Side chains at the interface of a minibinder and a bacterial response regulator

The target is a bacterial response regulator, a member of the protein family that relays signals in two-component systems. The site is a largely helical surface, with a hydrophobic patch bordered by acidic side chains. A 90-residue minibinder lies against it, mainly through its beta strands. All structures and effects on binding described here come from computer prediction, and none has been measured.

Target sequence: MAAMTIDTAAALVLVVDDSADAAESLALVLELEGFRTLTAHDGRSALDRIGQERPDAVLLDLGLPDLDGVEVGRRIRALADGDGILIVALSGHGGQDDLAATRAAGFDAHLVKPVDPGRIVALLGAPRGPAADPGTPIAATWSKTR

Starting binder sequence: QSREEPVAAIKAEVGGISYTVGVREVEGRALVLVAWRDENGKIIVVSVRRESPDETAEELIDELKSKLAEVSENARRFVEEYRDEILEML

A model of the two together, with the target as the first chain:
């Protein structure tokens, strides 16, 4: 068995989706790629987990049962050091109003389902500082043909 | 709920590729997932969920192997090689 090098600074990713199957599936993929993960299935529990242990990134399904997902993103940004958290919206719609709403709330990216897990991993692994200029791949979202 | 624990998983190489299988319990039903990165760097995930209380763990693993055979013979072989270990996780 080959020895593995463990990255002790592995990024912590919170996956928020009211479908437990979806959240756990994505969490396993992220752990295969070396991330640590937490899951939450509604907006209130997502905010509670962030308060208990600050993630490096949040993958946030907007269709949550208790809170508007855009409002959850706003609340994250209002936290101390909340600007340091990468927030990615996952939604079934990529209309211009939806993209404008997530952008205005301070989301770093908006991906329209279904999303290739490899796309999510690539987005999480991209540098935030040097690649934060206009037009970075993280800021670019997939469009959905209607 | 927080995930304080490491994911219970089996990881091994078959044909030069590392495969991971993990078992979750979702709403009282087993969810089994196999994931790997193929030679082109693409992440592949195949999963099965126990849909019926009458479905045995062995039937679930056989369903997983059948789905894997459509995608990767080496992934199917990985599951067959660690079948007993996967059954113990279930």
């Amino acid at each position: 068995m080959a020895a593995m090098t463990i990255d002790t600074a592995a990024a912590l990713v919170l996956v928020v989706d009211d479908s437990a199957d979806a959240a756990e599936s994505l969490a396993l993929v992220l752990e295969l790629e070396g991330f640590r993960t937490l899951t939450a299935h509604d907006g209130r529990s997502a905010l509670d987990r962030i308060g208990q242990e600050r993630p490096d990134a949040v993958l946030l399904d907007l269709g949550l049962p208790d809170l508007d997902g855009v409002e959850v993103g706003r609340r994250i940004r209002a936290l101390a050091d909340g600007d340091g958290i990468l927030i990615v919206a996952l939604s079934g719609h990529g209309g211009q109003d939806d993209l404008a709403a997530t952008r205005a709330a301070g989301f770093d990216a908006h991906l329209v389902k279904p999303v290739d897990p490899g796309r999510i991993v690539a987005l999480l692994g991209a540098p935030r500082g040097p690649a934060a200029d206009p037009g970075t791949p993280i800021a670019a979202t997939w469009s959905k043909t209607r | 709920q927080s995930r304080e624990e490491p994911v219970a998983a089996i990881k091994a190489e078959v044909g030069g590729i590392s495969y991971t299988v993990g078992v979750r319990e979702v709403e009282g039903r087993a969810l089994v997932l196999v994931a790997w990165r193929d030679e082109n760097g693409k992440i592949i995930v195949v999963s099965v969920r126990r849909e019926s209380p009458d479905e045995t763990a062995e039937e679930l693993i056989d369903e997983l192997k059948s789905k894997l055979a459509e995608v990767s013979e080496n992934a199917r072989r990985f599951v067959e090689e660690y079948r007993d270990e996967i059954l113990e996780m279930l």

Each design is made from, and compared with, the best one so far, called the parent. Substitutions are always in the binder, and residues of the target are identified as such.

The first design is L31I+R49I. In the starting binder, L31 on strand 3 grazes target D21 and S25, while R49 on strand 4 packs against target D21 and forms a salt bridge with it. Predicted binding is about the same, so the parent stays. The binder shifts, I31 brushes target D21 and E24, and binder I43 loses contact with target V121. I49 still packs against target D21 without a charge, which suggests that this salt bridge is dispensable.

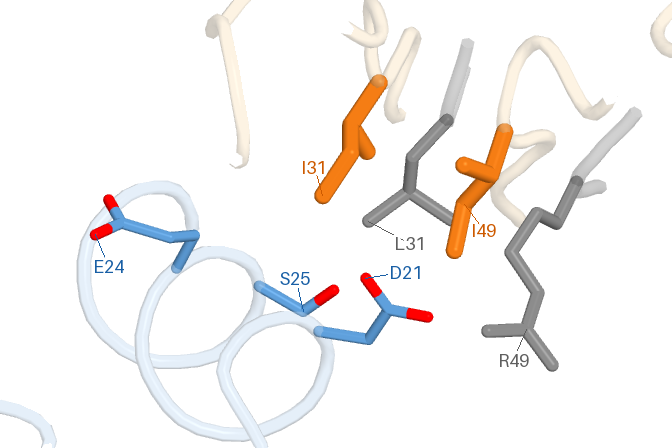
L31I+R49I near target D21, E24 and S25, with old side chains in gray, new ones in orange and target residues in blue. Each close-up shows one of several predicted models, with close polar atoms joined by dashes; the text counts only contacts that most of the models share.

E4R reverses a charge in the binder's N-terminal loop, where E4 has no lasting contact with the target. The design is neither a better nor a poorer predicted binder and is set aside. R4 lightly touches target T37, L38 and T39, and binder Y82 gains a contact with target M1, but these additions apparently count for little.

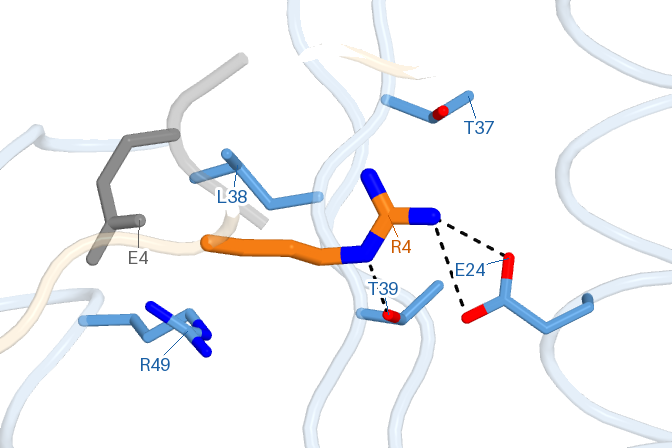
E4R near target E24, T37, L38 and T39, with the old binder laid onto the new pose.

R3W+K11E alters the loop residue R3, which grazes target E31, T37 and L38, and the strand 1 residue K11, which packs against target M4. It is about as good a predicted binder as the parent, which is retained. The model cannot place this design with confidence, so its contacts offer no explanation.

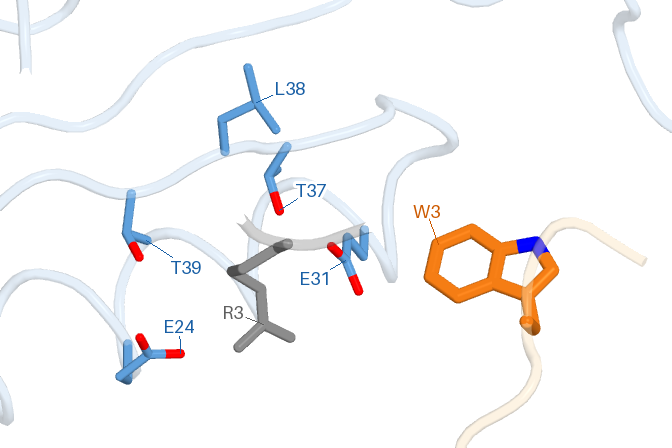
R3W near target E31, T37 and L38, with the variant laid onto the parent's pose.

In R24L+L33G, both sites face target L28. R24 on strand 2 also packs against target E24 and pairs with its charge, and L33 on strand 3 also rests on target S25. The result is a poorer predicted binder with no reliable pose, and it is discarded. Leucine cannot form a salt bridge and glycine has no side chain to pack, so either loss could be responsible.

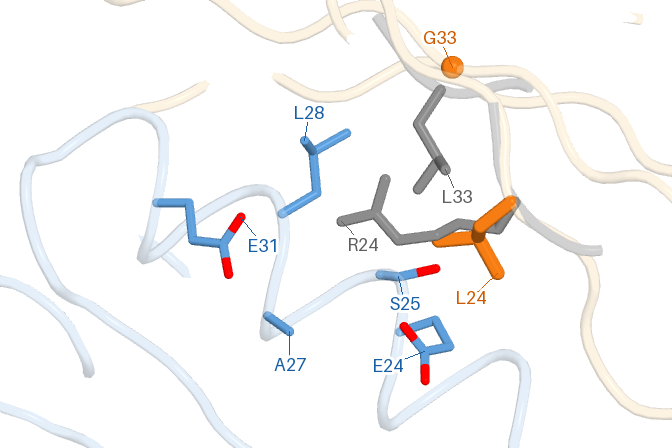
R24L+L33G near target E24, S25 and L28, with the variant laid onto the parent's pose.

R3D+R24K changes the lightly engaged R3 together with R24, the partner of target E24 and L28. Predicted binding holds level, and the parent stays. In a shifted pose, D3 forms a salt bridge with target R49, and K24 keeps the packing and salt bridge with target E24. Binder V7 now reaches target L28, and binder L31 reaches target E24. Lysine seems able to stand in for arginine because it preserves the positive charge.

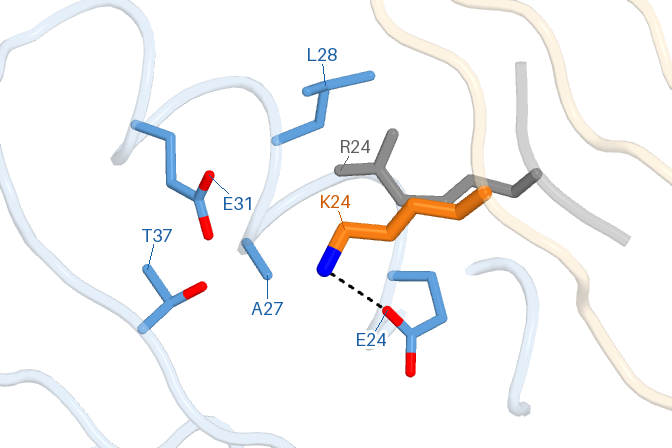
R24K near target E24, A27, L28 and E31.

R37N+I43N places asparagine at two sites. R37 on strand 3 forms a salt bridge with target E33, and I43 on strand 4 packs against target V29, E33 and V121. This design is a poorer predicted binder and is dropped. Its pose is uncertain. A short, neutral, polar side chain plausibly replaces neither a charge pair nor hydrophobic packing, although the two effects cannot be separated.

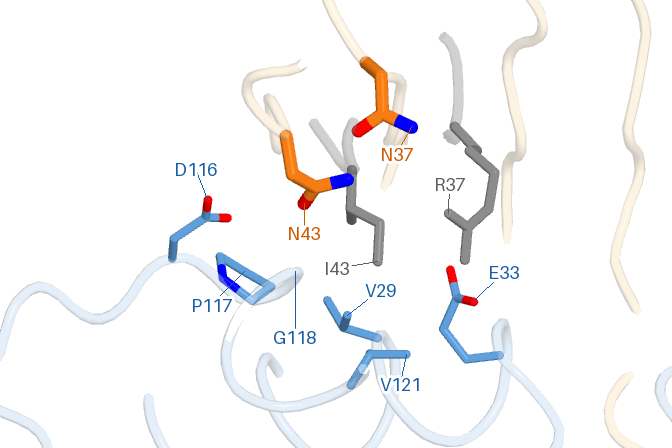
R37N+I43N near target V29, E33 and V121.

Q1H changes the binder's first residue, which makes no persistent contact. The predicted binding is essentially unchanged, and the substitution is not kept. H1 is equally detached, as is common at a chain end, though the pose moves and binder I43 loses target V121.

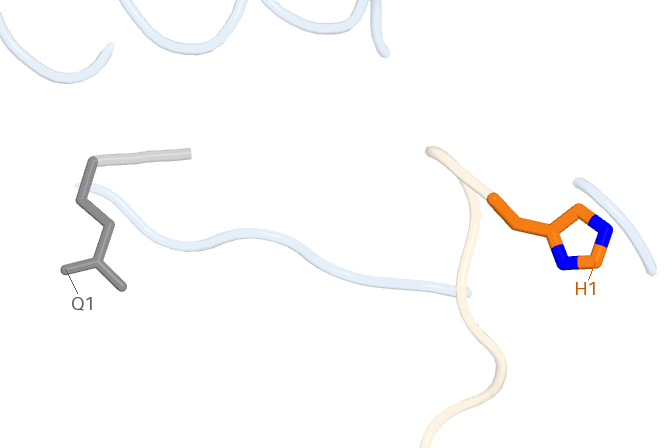
Q1H, with the old binder laid onto the new pose and no target residue close enough to be drawn.

R3L puts a hydrophobic side chain where arginine skims target E31, T37 and L38. Again the design is a comparable predicted binder, leaving the parent in place. The pose shifts and L3 makes no regular contact. With tryptophan and aspartate also tolerated in paired substitutions, position 3 appears to contribute little.

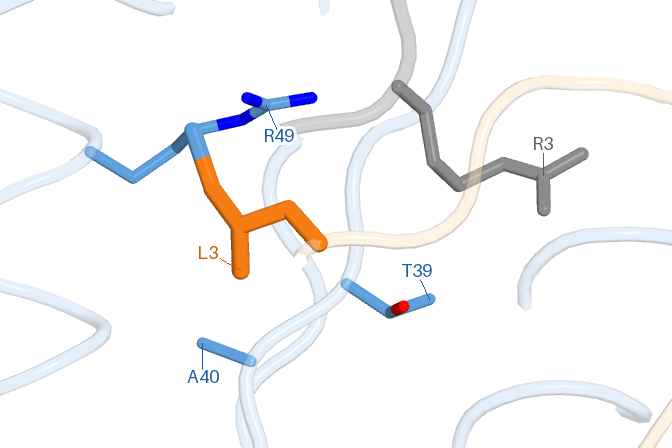
R3L near target T39, A40 and R49, with the old binder laid onto the new pose.

V26S+L31E replaces V26 on strand 2, which packs against target A20 and D21, and L31, which just reaches target D21 and S25. A poorer predicted binder results, and it is rejected. No dependable pose emerges. Serine offers less nonpolar surface than valine, and glutamate brings a negative charge toward target D21, so both are reasonable suspects.

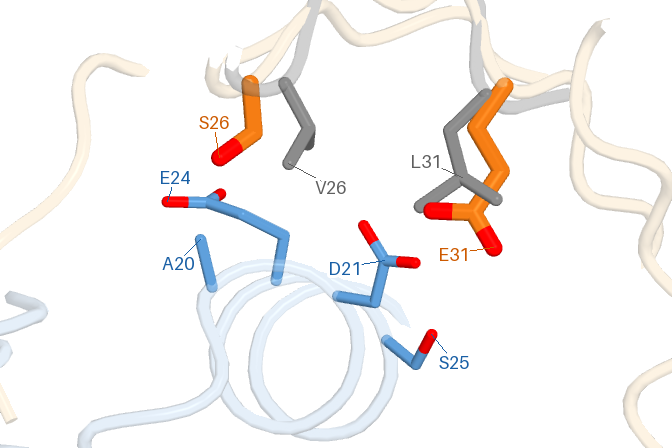
V26S+L31E near target A20, D21, E24 and S25, with the variant laid onto the parent's pose.

I43L exchanges one isomer for another at the strand 4 position that contacts target V29, E33 and V121. The design is a far better predicted binder and becomes the parent. L43 packs against target E33, G118 and V121, and the binder settles into a new pose in which its L31 meets target L28 and its L33 meets target V29. Leucine branches one carbon farther from the backbone than isoleucine, and this shape probably lets the sheet sit better on the hydrophobic patch. The gain comes even though binder E27 now lies near the like charge of target D21.

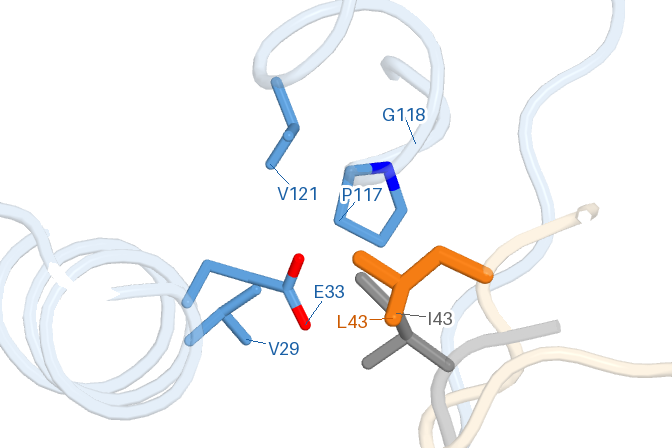
I43L near target V29, E33, P117, G118 and V121.

R24Y is made in this new parent, where R24 packs against target E24 and L28 and forms salt bridges with target E24 and E31. It is a far poorer predicted binder, cannot be confidently positioned, and is discarded. Tyrosine is neutral, and its rigid ring may fit badly between two carboxylates. Since lysine was tolerated here earlier and the design containing leucine fared badly, the likely requirement is a positive charge on a long, flexible side chain.

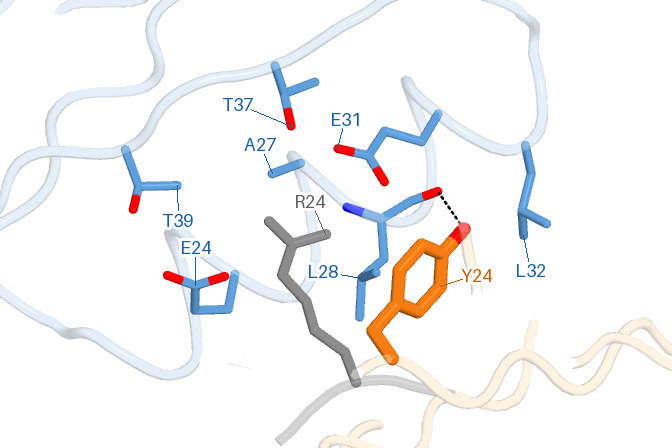
R24Y near target E24, L28 and E31.

E27N+V45A alters the loop residue E27, which packs against target A20 close to target D21, and V45 on strand 4, which packs against target V29. The pair gives a poorer predicted binder and is not carried forward. N27 and A45 retain only glancing contact with target A20 and V29, respectively, and binder V26 loses target D21. Any relief of charge repulsion seems to be outweighed by thinner packing, with neither substitution singled out.

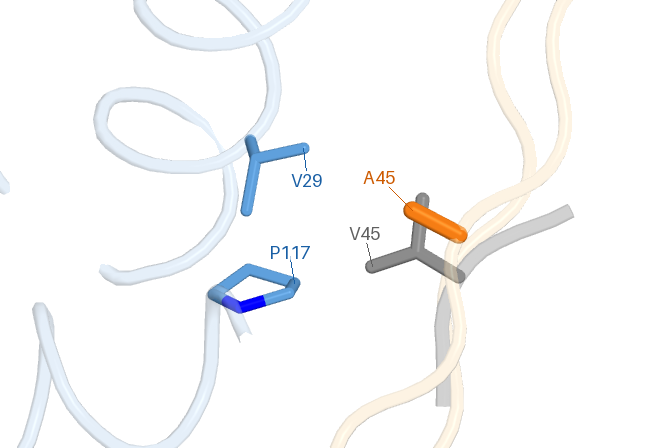
V45A near target V29 and P117.

A9K lengthens a strand 1 side chain that only grazes target L32. As a predicted binder it is on a par with the parent, which stays. K9 packs against target L32 and donates a hydrogen bond to the backbone of target E31. The cost of ordering and desolvating a lysine may cancel what these contacts provide.

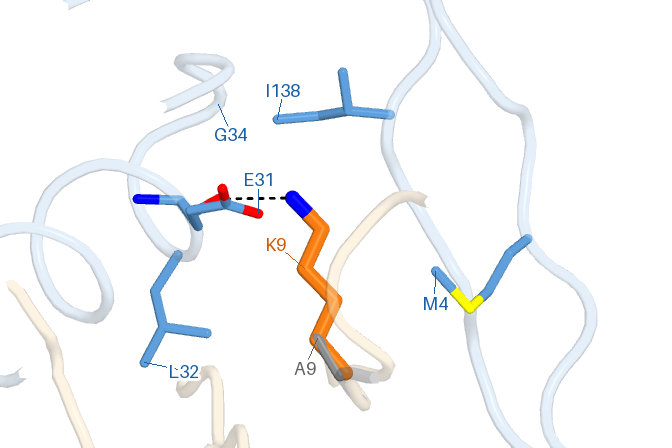
A9K near target M4, E31 and L32, with the old binder laid onto the new pose.

E4R+R49F revisits two positions. In the current parent, E4 lies near the like charge of target E53, and binder R49 has both packing and a salt bridge with target D21. This is a better predicted binder, and it takes over as parent. R4 brushes target T37 and L38, while F49 packs against target D21. Binder A9, I10 and K11 gain contacts with target I6, A3 and M4, respectively, although binder V26 loses target D21. Removing a repulsion and adding an aromatic surface could both help. E4R alone made no difference earlier, but that was in another parent and pose, so the credit cannot be assigned to R49F.

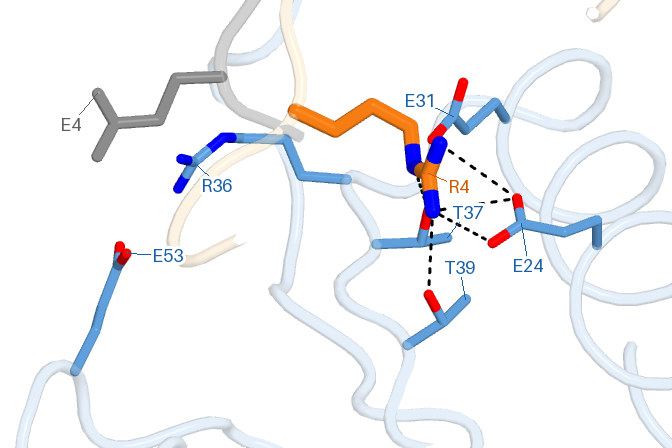
E4R near target E24, E31, T37 and E53.

I10W enlarges a strand 1 residue that packs against target A3. The design is a much poorer predicted binder and is abandoned. W10 finds no stable contact, binder A9 loses target I6, and binder K11 loses both its packing on target M4 and its backbone hydrogen bond with target A2. A new contact between binder V7 and target L28 does not compensate. The bulky ring probably keeps the target's N-terminal segment from lying along strand 1.

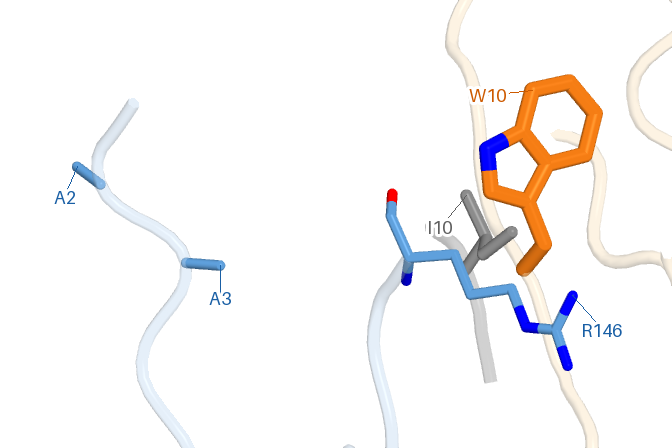
I10W near target A2, A3 and R146.

A8D+K42W changes two residues with only slight contacts, the loop residue A8 with target M4 and K42 on strand 4 with target D116. The outcome is a far poorer predicted binder, so the parent stands. D8 has no consistent partner, whereas W42 packs against target D116 and D133. The pose shifts, binder R3 leaves target L38, and binder A9 loses target I6 and its backbone hydrogen bond with target M4. Either substitution could have displaced the binder, and the new tryptophan contacts do not offset the damage.

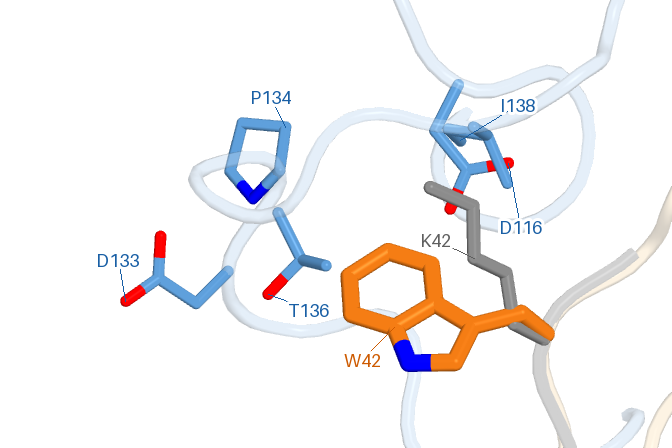
K42W near target D116 and D133, with the old binder laid onto the new pose.

S2P+A35L alters S2 in the N-terminal loop and A35 on strand 3, neither of which steadily touches the target. It is a better predicted binder and is adopted as the parent. P2 remains out of contact, but L35 packs against target V29 and L32. Extending the hydrophobic face is the likelier explanation, though leucine is not tested alone. As the pose shifts, binder A9 packs against target M4, giving up its backbone hydrogen bond there and its contact with target I6, and binder R3 leaves target L38. Similar losses accompany A8D+K42W, so they are unlikely to explain that outcome by themselves.

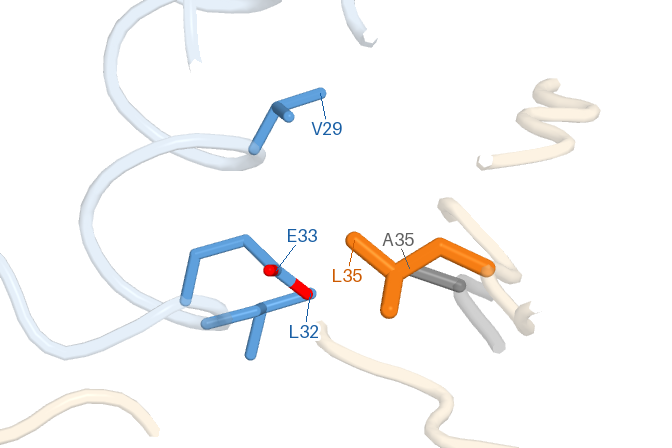
A35L near target V29, L32 and E33.

P6L replaces a loop proline that lightly touches target M4 and I6. Predicted binding is much the same, and the parent is retained. L6 packs against target T5 and binder R3 regains target L38, but such peripheral contacts seem to add little.

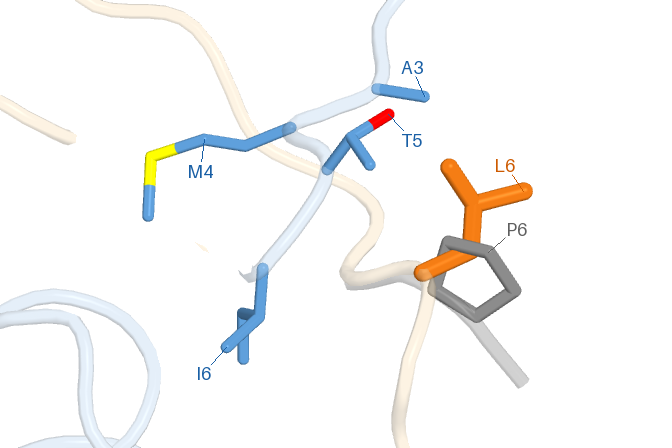
P6L near target A3, M4, T5 and I6.

The best design overall carries S2P+E4R+A35L+I43L+R49F. It is a far better predicted binder than the start, and its interface is modelled with confidence.

Final binder sequence: QPRREPVAAIKAEVGGISYTVGVREVEGRALVLVLWRDENGKLIVVSVFRESPDETAEELIDELKSKLAEVSENARRFVEEYRDEILEML

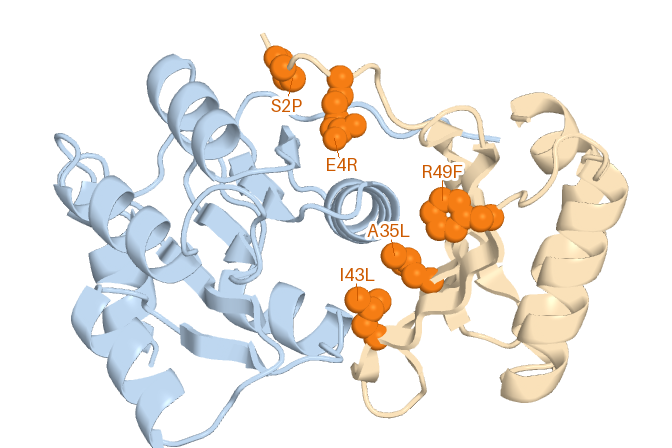
The final complex, with the target in pale blue, the binder in pale orange and the side chains that differ from the start as orange spheres.

For this target, the predictions favor a hydrophobic sheet face with positive charges around it. Binder L31, L33 and L35 cover target L28, V29 and L32, V45 meets target V29 and P117, and L43 sits against target E33 and G118. Medium-sized aliphatic side chains suit these positions, and the clearest single gain comes from leucine in place of isoleucine at 43.

At the acidic rim, the predictions favor arginine, or possibly lysine, at binder position 24, facing target E24 and E31. In the final model, binder R4 also pairs with those glutamates and hydrogen-bonds to target T37 and T39, while binder R37 pairs with target E33 and binder R29 with target D21. Position 49 can be hydrophobic, and binder V26 supplies packing against target A20 and E24. Binder V7, A9 and I10 hold the target's N-terminal segment, whereas positions 1, 3 and 6 appear permissive.

The predictions argue against tyrosine at binder position 24 and tryptophan at 10. On the weaker evidence of paired substitutions, they also disfavor shrinking or adding polarity to the hydrophobic face, removing the charge at 37, and combining aspartate at 8 with tryptophan at 42.